Engineer: The target is a methyltransferase domain containing protein from Entamoeba.

Target sequence: MSYEGEGMSNLFYINDYKIIDKEVHRKNENYMIHIKTLSPDYRNIDDCIGRMLWEGEEILGNFMCNEFVEGKRILEVGAGVGYASFCCKGAKEIVISDYLDDILQLEQDNIELNKDVIPNVQSIKLDWFNVDLLSEKYDYIIGSEIFYTKELVDPLMKTISFLLKKNGKCLIVNNVLRYLNCEKEYYDAIQKYQLKAELIPLSEGNVCCTYNKFIITLN

Starting minibinder: MKTVRERLEEKFARLKRAGFAAFREANPERAGVDEDDEDDIDDMLRWLVRNEIYPFEELVWLRFFLRQ

Co-folded model of the target and the binder:
Amino acid sequence: MSYEGEGMSNLFYINDYKIIDKEVHRKNENYMIHIKTLSPDYRNIDDCIGRMLWEGEEILGNFMCNEFVEGKRILEVGAGVGYASFCCKGAKEIVISDYLDDILQLEQDNIELNKDVIPNVQSIKLDWFNVDLLSEKYDYIIGSEIFYTKELVDPLMKTISFLLKKNGKCLIVNNVLRYLNCEKEYYDAIQKYQLKAELIPLSEGNVCCTYNKFIITLN
Amino acid sequence: MKTVRERLEEKFARLKRAGFAAFREANPERAGVDEDDEDDIDDMLRWLVRNEIYPFEELVWLRFFLRQ
């Protein structure tokens, strides 16, 4: 059994997680959070997409630091590690969400890591194709890097239209390259679900890409 | 004036060329790599990540661009 090396190789080949520390700078308070995130490895790049802390998620978190969140219910869709939601200290309720069970476990791990600083965070499984119409609605719906597949745009935008409070605000930060592949579906959904939308180009990020900020409200 | 799409396409085309140039320079036995072959692209990207030539996120977006 030479090197149950399949076992040992799998240990070197399997996903390697790390915990990073981030200082969050809100207007009235600075605090530390701890984010369990997948270490970069090109061999598992598709796994990294949902499990790494991406620049767009950090940009979204920075925007949320400037939002008034006191007394608000916040949902993050496609949250992955959920960093932007942990920037929302002071909210009434924070819900981070994803679909895949191993990403949901990562979200639970991050909730536990930060419970002493932000105790009112929960993780839910959210299937954009099957949203409960009786669900309680949110003052904020937030997300980063959620425009990447044409097929998912309509279900996502429908989910936003159902779960957003009448006076609520949806904030999305997305890499422009991936958004442009979904641009037609995005505008079709805005019209179909009678949404009001503003697209604000951002300066280039530090890594490689230009980002857009999306502000979406109910008509 | 160039559209945002055109600027991104030019940026990633330059990054692809620079990545393969660096890969060939460091790996002369691979001088014959095909810049349009998926396996050769993956080999170049894996080498760039392993050698920390570019930020990891930048290489992920390059991979996305090359697979369109």
């Amino acid at each position: 059994m030479s090197y149950e090396g399949e076992g040992m190789s799998n240990l070197f080949y399997i996903n390697d997680y790390k915990i990073i520390d981030k200082e969050v700078h809100r207007k009235n308070e600075n605090y530390m959070i701890h984010i369990k995130t997948l270490s970069p490895d090109y061999r598992n790049i598709d796994d990294c997409i949902g499990r790494m802390l991406w620049e767009g998620e950090e940009i979204l978190g920075n925007f949320m630091c400037n939002e008034f969140v006191e007394g608000k219910r916040i949902l993050e869709v496609g949250a992955g590690v959920g960093y932007a939601s942990f920037c929302c200290k002071g909210a009434k309720e924070i819900v981070i969400s994803d679909y895949l069970d191993d990403i949901l476990q990562l979200e639970q791990d991050n909730i536990e890591l930060n419970k002493d600083v932000i105790p009112n965070v929960q993780s839910i499984k959210l299937d954009w194709f099957n949203v409960d119409l009786l669900s309680e609605k949110y003052d904020y719906i937030i997300g980063s890097e959620i425009f990447y597949t044409k097929e998912l745009v309509d279900p996502l935008m429908k989910t936003i239209s159902f779960l957003l409070k009448k006076n609520g605000k949806c904030l999305i930060v997305n890499n422009v390259l991936r958004y442009l592949n979904c641009e037609k579906e995005y505008y079709d959904a805005i019209q179909k679900y009678q949404l009001k939308a503003e697209l604000i180009p951002l300066s280039e990020g530090n890594v490689c890409c230009t980002y857009n900020k999306f502000i979406i409200t109910l008509n | 004036m160039k559209t945002v799409r055109e600027r991104l396409e030019e940026k990633f085309a330059r990054l692809k060329r620079a990545g393969f140039a660096a890969f060939r320079e460091a790996n002369p036995e691979r001088a014959g790599v095909d810049e349009d072959d998926e396996d050769d692209i993956d080999d170049m990207l894996r080498w760039l990540v392993r050698n920390e030539i570019y930020p990891f996120e930048e290489l992920v977006w390059l991979r996305f661009f090359l697979r369109q």

Every structure and binding change here is a computational prediction, not an observation.

How does the binder mutation R5→Y compare with the starting design in affinity?

Analyst: It is predicted to fall short. Neither version has a reliable placement on the target, so contacts cannot explain why an aromatic ring fares worse here in helix 1. The start remains the working design.

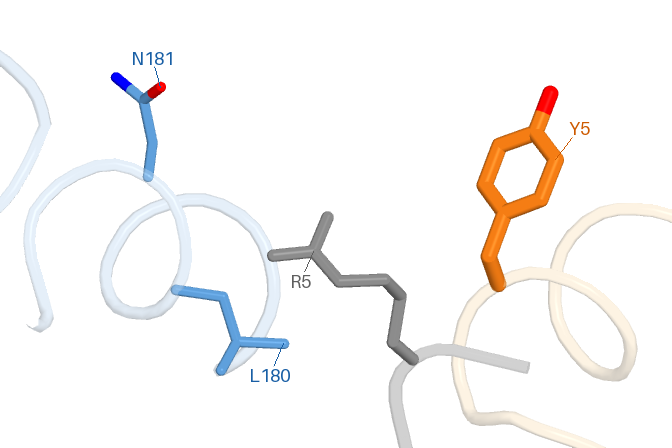
R5→Y near target L180 and N181, with the old side chain gray, the new one orange and target residues blue. Here and below, any dashes link polar atoms that lie close in one sampled model; some don't hold up in repeat predictions, and the text doesn't count them.

Engineer: Would R5→K hurt the binder's grip?

Analyst: No, predicted binding holds about steady. Lysine preserves the positive charge, and the placement remains uncertain. R5 stays.

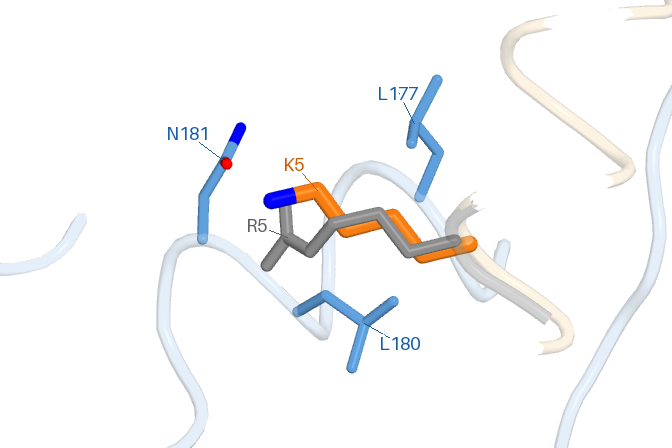
R5→K near target L177, L180 and N181.

Engineer: Summarise the binding consequence of K11→R with F56→H.

Analyst: Reduced binding is predicted. These mutations in helices 1 and 3 still give no trustworthy complex, so the cause is unclear. Neither is kept.

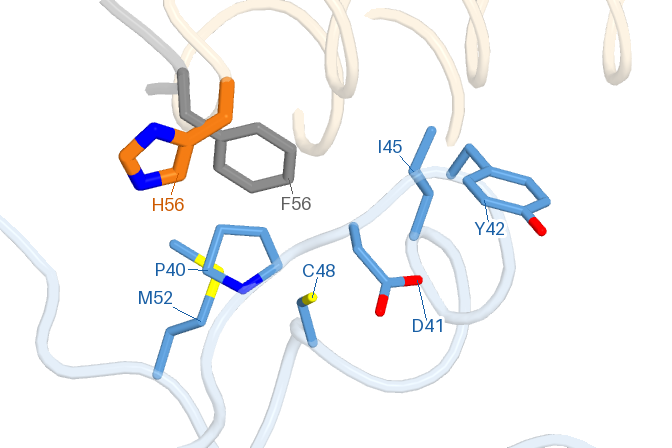
F56→H near target P40, I45, C48 and M52.

Engineer: Up, down or flat: how does V49→F with E58→Q affect binding?

Analyst: Sharply up, in the prediction, and both enter the working design. A well-defined complex emerges, with F49 in helix 2 against target Y42 and I45. Q58 in helix 3 touches target C208 and hydrogen-bonds to the backbone of neighbouring V207. Added hydrophobic surface may help, as may an amide that donates a hydrogen bond where glutamate cannot, but their effects are not separated.

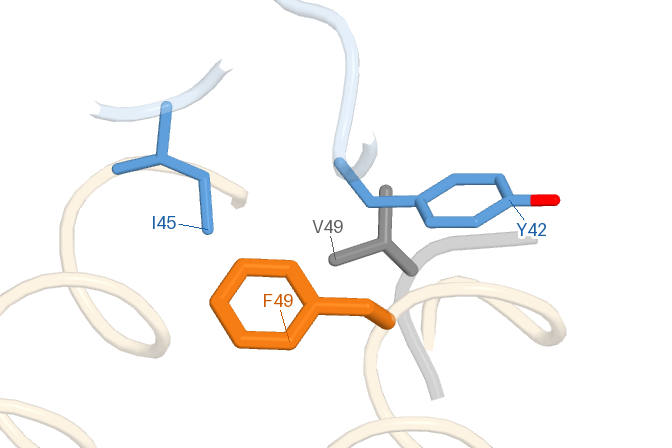
V49→F beside target Y42 and I45.

Engineer: Could F12→Y with F49→I cost some grip?

Analyst: Yes, the modelled grip loosens, so the pair is dropped. In helix 1, position 12 trades target C209 for L177 and C208, hydrogen-bonding to the latter's backbone. Binder I49 keeps F49's partners. The cost may lie elsewhere: binder V4 leaves target V176, and binder E57 and W61 leave target C208.

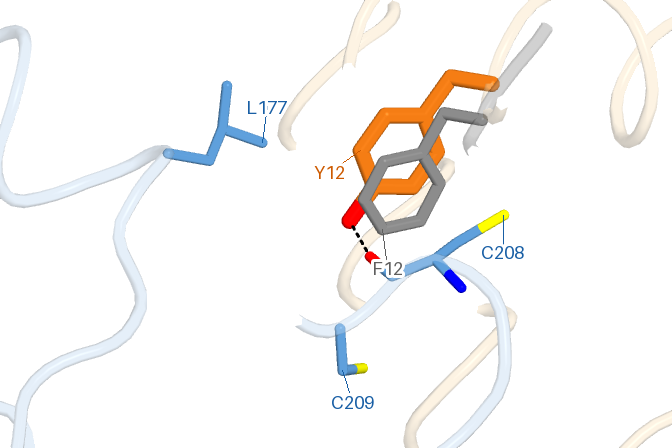
F12→Y beside target L177, C208 and C209.

Engineer: How does F56→G with Q58→E compare with the working design?

Analyst: Its predicted affinity falls far short, and the binder no longer settles convincingly. Glycine removes the ring that lies against target P40, D41, I45, C48 and M52, and may destabilise helix 3. Glutamate cannot donate Q58's hydrogen bond. Either could be responsible, and both are discarded.

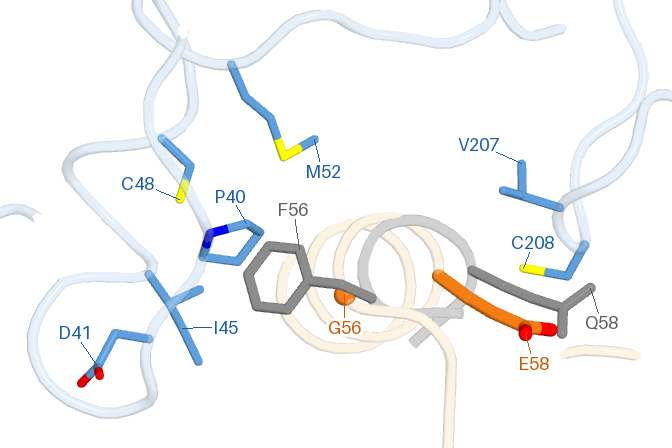
F56→G and Q58→E with target P40, I45, C48, M52, V207 and C208.

Engineer: Would F49→I with W61→H hurt the grip?

Analyst: No, it is expected to improve it, and both are kept. Binder I49 still covers target Y42 and I45. In helix 3, the smaller H61 retains target C208 and C209 and exchanges W54, L177 and R178 for N175. Binder F64 also reaches target N181. Histidine may suit this partly polar patch, though this round alone cannot assign credit.

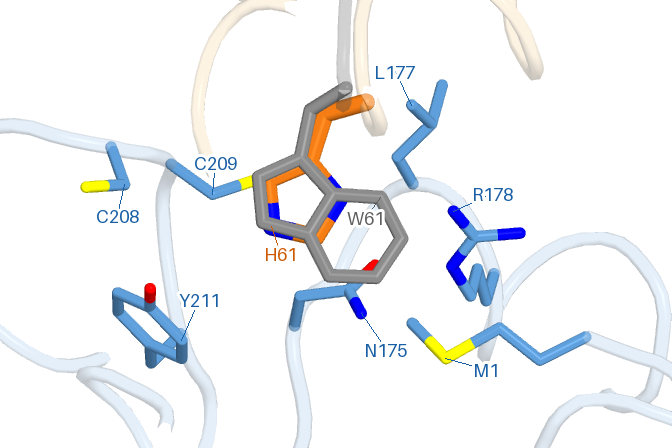
W61→H among target N175, L177, R178, C208 and C209.

Engineer: Summarise the consequence of F12→Y alone.

Analyst: Enhanced binding is predicted, and Y12 joins the working design. Either ring rests on target L177, but binder K11 gains a salt bridge to target E204 and a hydrogen bond to the target's C208 backbone. Binder E57 also meets target V207 and escapes a close like-charge encounter with target E55, so the benefit may be indirect. This design differs from the rejected F12→Y, F49→I variant only at position 61, which supports histidine over tryptophan in this setting.

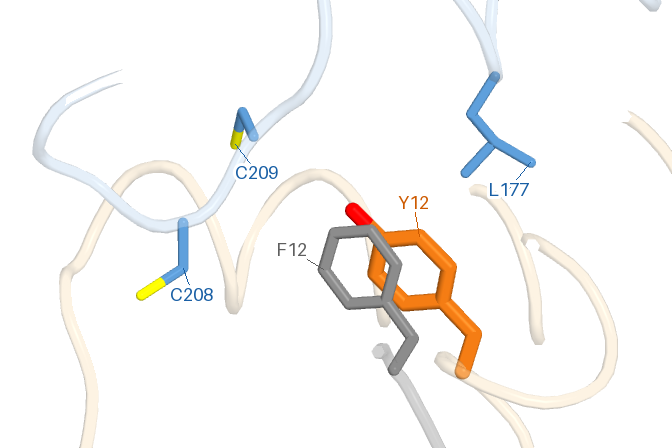
F12→Y with target L177, C208 and C209.

Engineer: Up, down or flat for L8→Y with F65→H?

Analyst: Far down, as computed, so neither stays. In helix 1, Y8 keeps leucine's contacts with target V176 and L177 and adds a hydrogen bond to target T210. In helix 3, H65 still touches target L177, but binder H61 loses target N175, and binder F64 loses target L177 and N181. Extra bulk or polarity around this hydrophobic patch may unsettle helix 3.

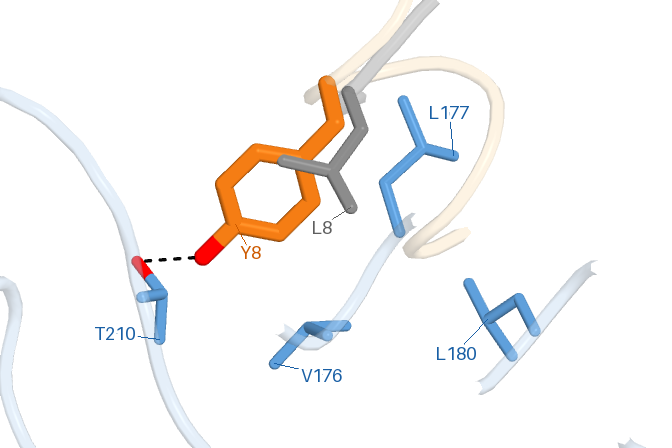
L8→Y beside target V176, L177, L180 and T210.

Engineer: Could K11→Y with R46→L cost some grip?

Analyst: Yes, the predicted grip loosens greatly, and both are dropped. Y11 lies against target V207 and C208 without lysine's salt bridge or hydrogen bond. In helix 2, R46 rests on target Y42, whereas leucine only grazes that residue and target I45. Either loss could matter.

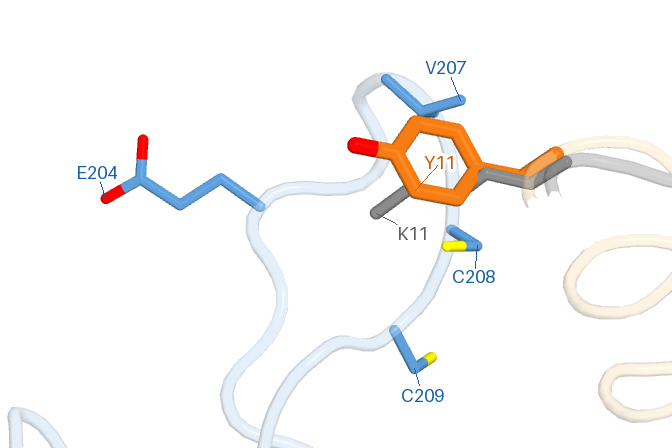
K11→Y near target E204, V207 and C208.

Engineer: How does E57→M with F64→D compare with the working design?

Analyst: It falls far short in the prediction, with no dependable placement, and is set aside. Both positions are in helix 3. E57 lies against target M52, W54, E55 and V207 and hydrogen-bonds to the E55 backbone, a bond methionine is poorly suited to make. Aspartate replaces the ring covering target L177, R178 and N181 with a short, charged group. The blame cannot be divided.

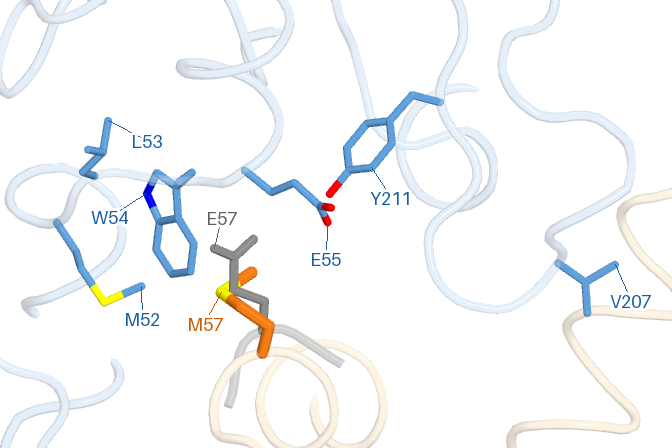
E57→M among target M52, W54, E55 and V207.

Engineer: Would K11→M with Q58→M hurt the grip?

Analyst: Yes, it is expected to weaken binding greatly, so K11 and Q58 stay. M11 loses the bridge to target E204 and the backbone hydrogen bond, merely brushing target C208. M58 gives up target C208 and hardly reaches V207. As with K11→Y, binder P55 and E57 leave target V207, suggesting that lysine helps hold this target loop, though neither round isolates it.

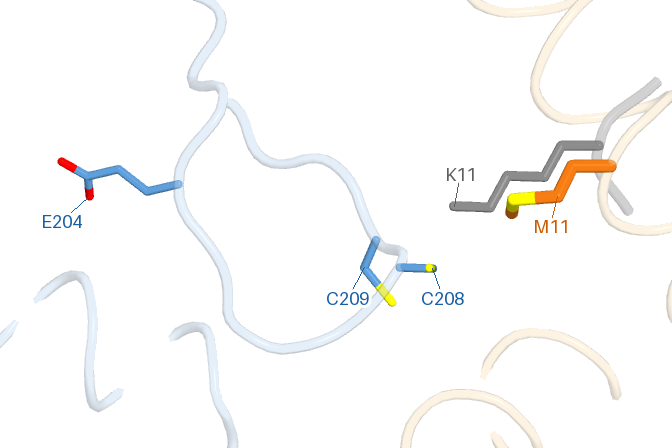
K11→M near target E204, C208 and C209.

Engineer: Summarise the consequence of R50→W with E57→K.

Analyst: Greatly reduced binding is predicted, with no credible complex, and neither is kept. Tryptophan adds bulk where R50 in helix 2 meets target Y42. Lysine might seem attractive beside target E55, but it cannot accept a backbone hydrogen bond as E57 can. Either change could disrupt the fit.

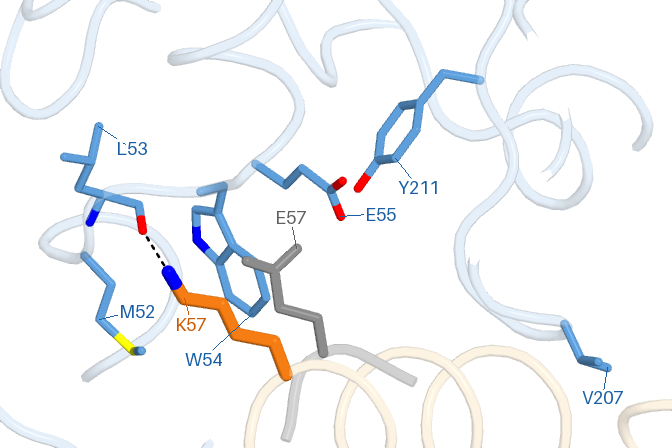
E57→K among target M52, W54, E55 and V207.

Engineer: Up, down or flat for E57→Q with Q58→E?

Analyst: Steeply down in the model, so the swap is rejected. Q57 keeps target M52 and W54 and hydrogen-bonds to the target backbone at L53 and E55, but loses glutamate's packing against E55 and V207. Binder E58 still touches target C208, while binder K11 loses its salt bridge.

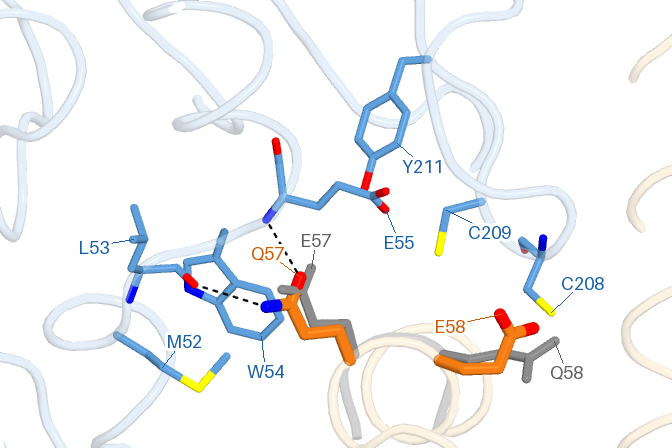
E57→Q and Q58→E with target M52, L53, W54, E55 and C208.

Engineer: Could E57→Q alone cost some grip?

Analyst: Yes, the computed grip loosens greatly even with Q58 intact, so E57 stays. Q57 makes the same contacts as in the previous round, binder K11 again loses target E204, and binder H61 loses its packing and hydrogen bond with target R178. Glutamate may position the surrounding interface in a way that an added backbone bond cannot make up for.

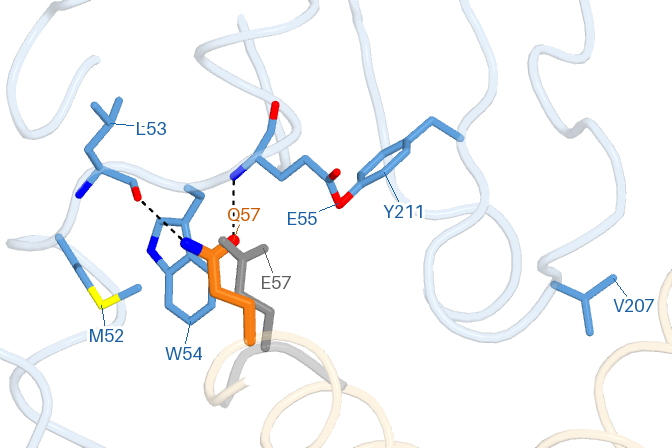
E57→Q among target M52, L53, W54, E55 and V207.

Engineer: Which design is best overall?

Analyst: The one carrying F12→Y, V49→I, E58→Q and W61→H, which is predicted to bind far better than the start.

Final sequence: MKTVRERLEEKYARLKRAGFAAFREANPERAGVDEDDEDDIDDMLRWLIRNEIYPFEQLVHLRFFLRQ

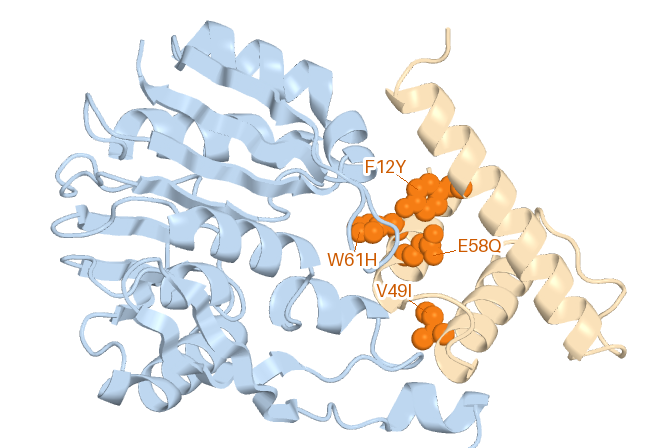
The whole final complex, with the target pale blue, the binder pale orange and side chains that differ from the start as orange spheres.

Engineer: What does this target want from a binder?

Analyst: The predictions favor an interface centred on binder helix 3. The clearest preference is glutamate at 57, against target M52, W54 and the E55 backbone. Histidine at 61 suits the patch around target N175 and R178. Glutamine at 58 beside target C208, and phenylalanines at 56 and 64 over target I45 and L177 respectively, are supported only by paired mutations.

In helix 1, they favor tyrosine at 12 on target L177 and, less certainly, lysine at 11 facing target E204 and leucine at 8 on target V176 and L177. In helix 2, either isoleucine or phenylalanine at 49 covers target Y42 and I45.

They argue against replacing binder E57, even with glutamine, and caution against neutralising K11, putting glutamate at 58, or exchanging the phenylalanines of helix 3 for small or polar residues. A new hydrogen bond is no guarantee of better predicted binding when neighbouring contacts are lost.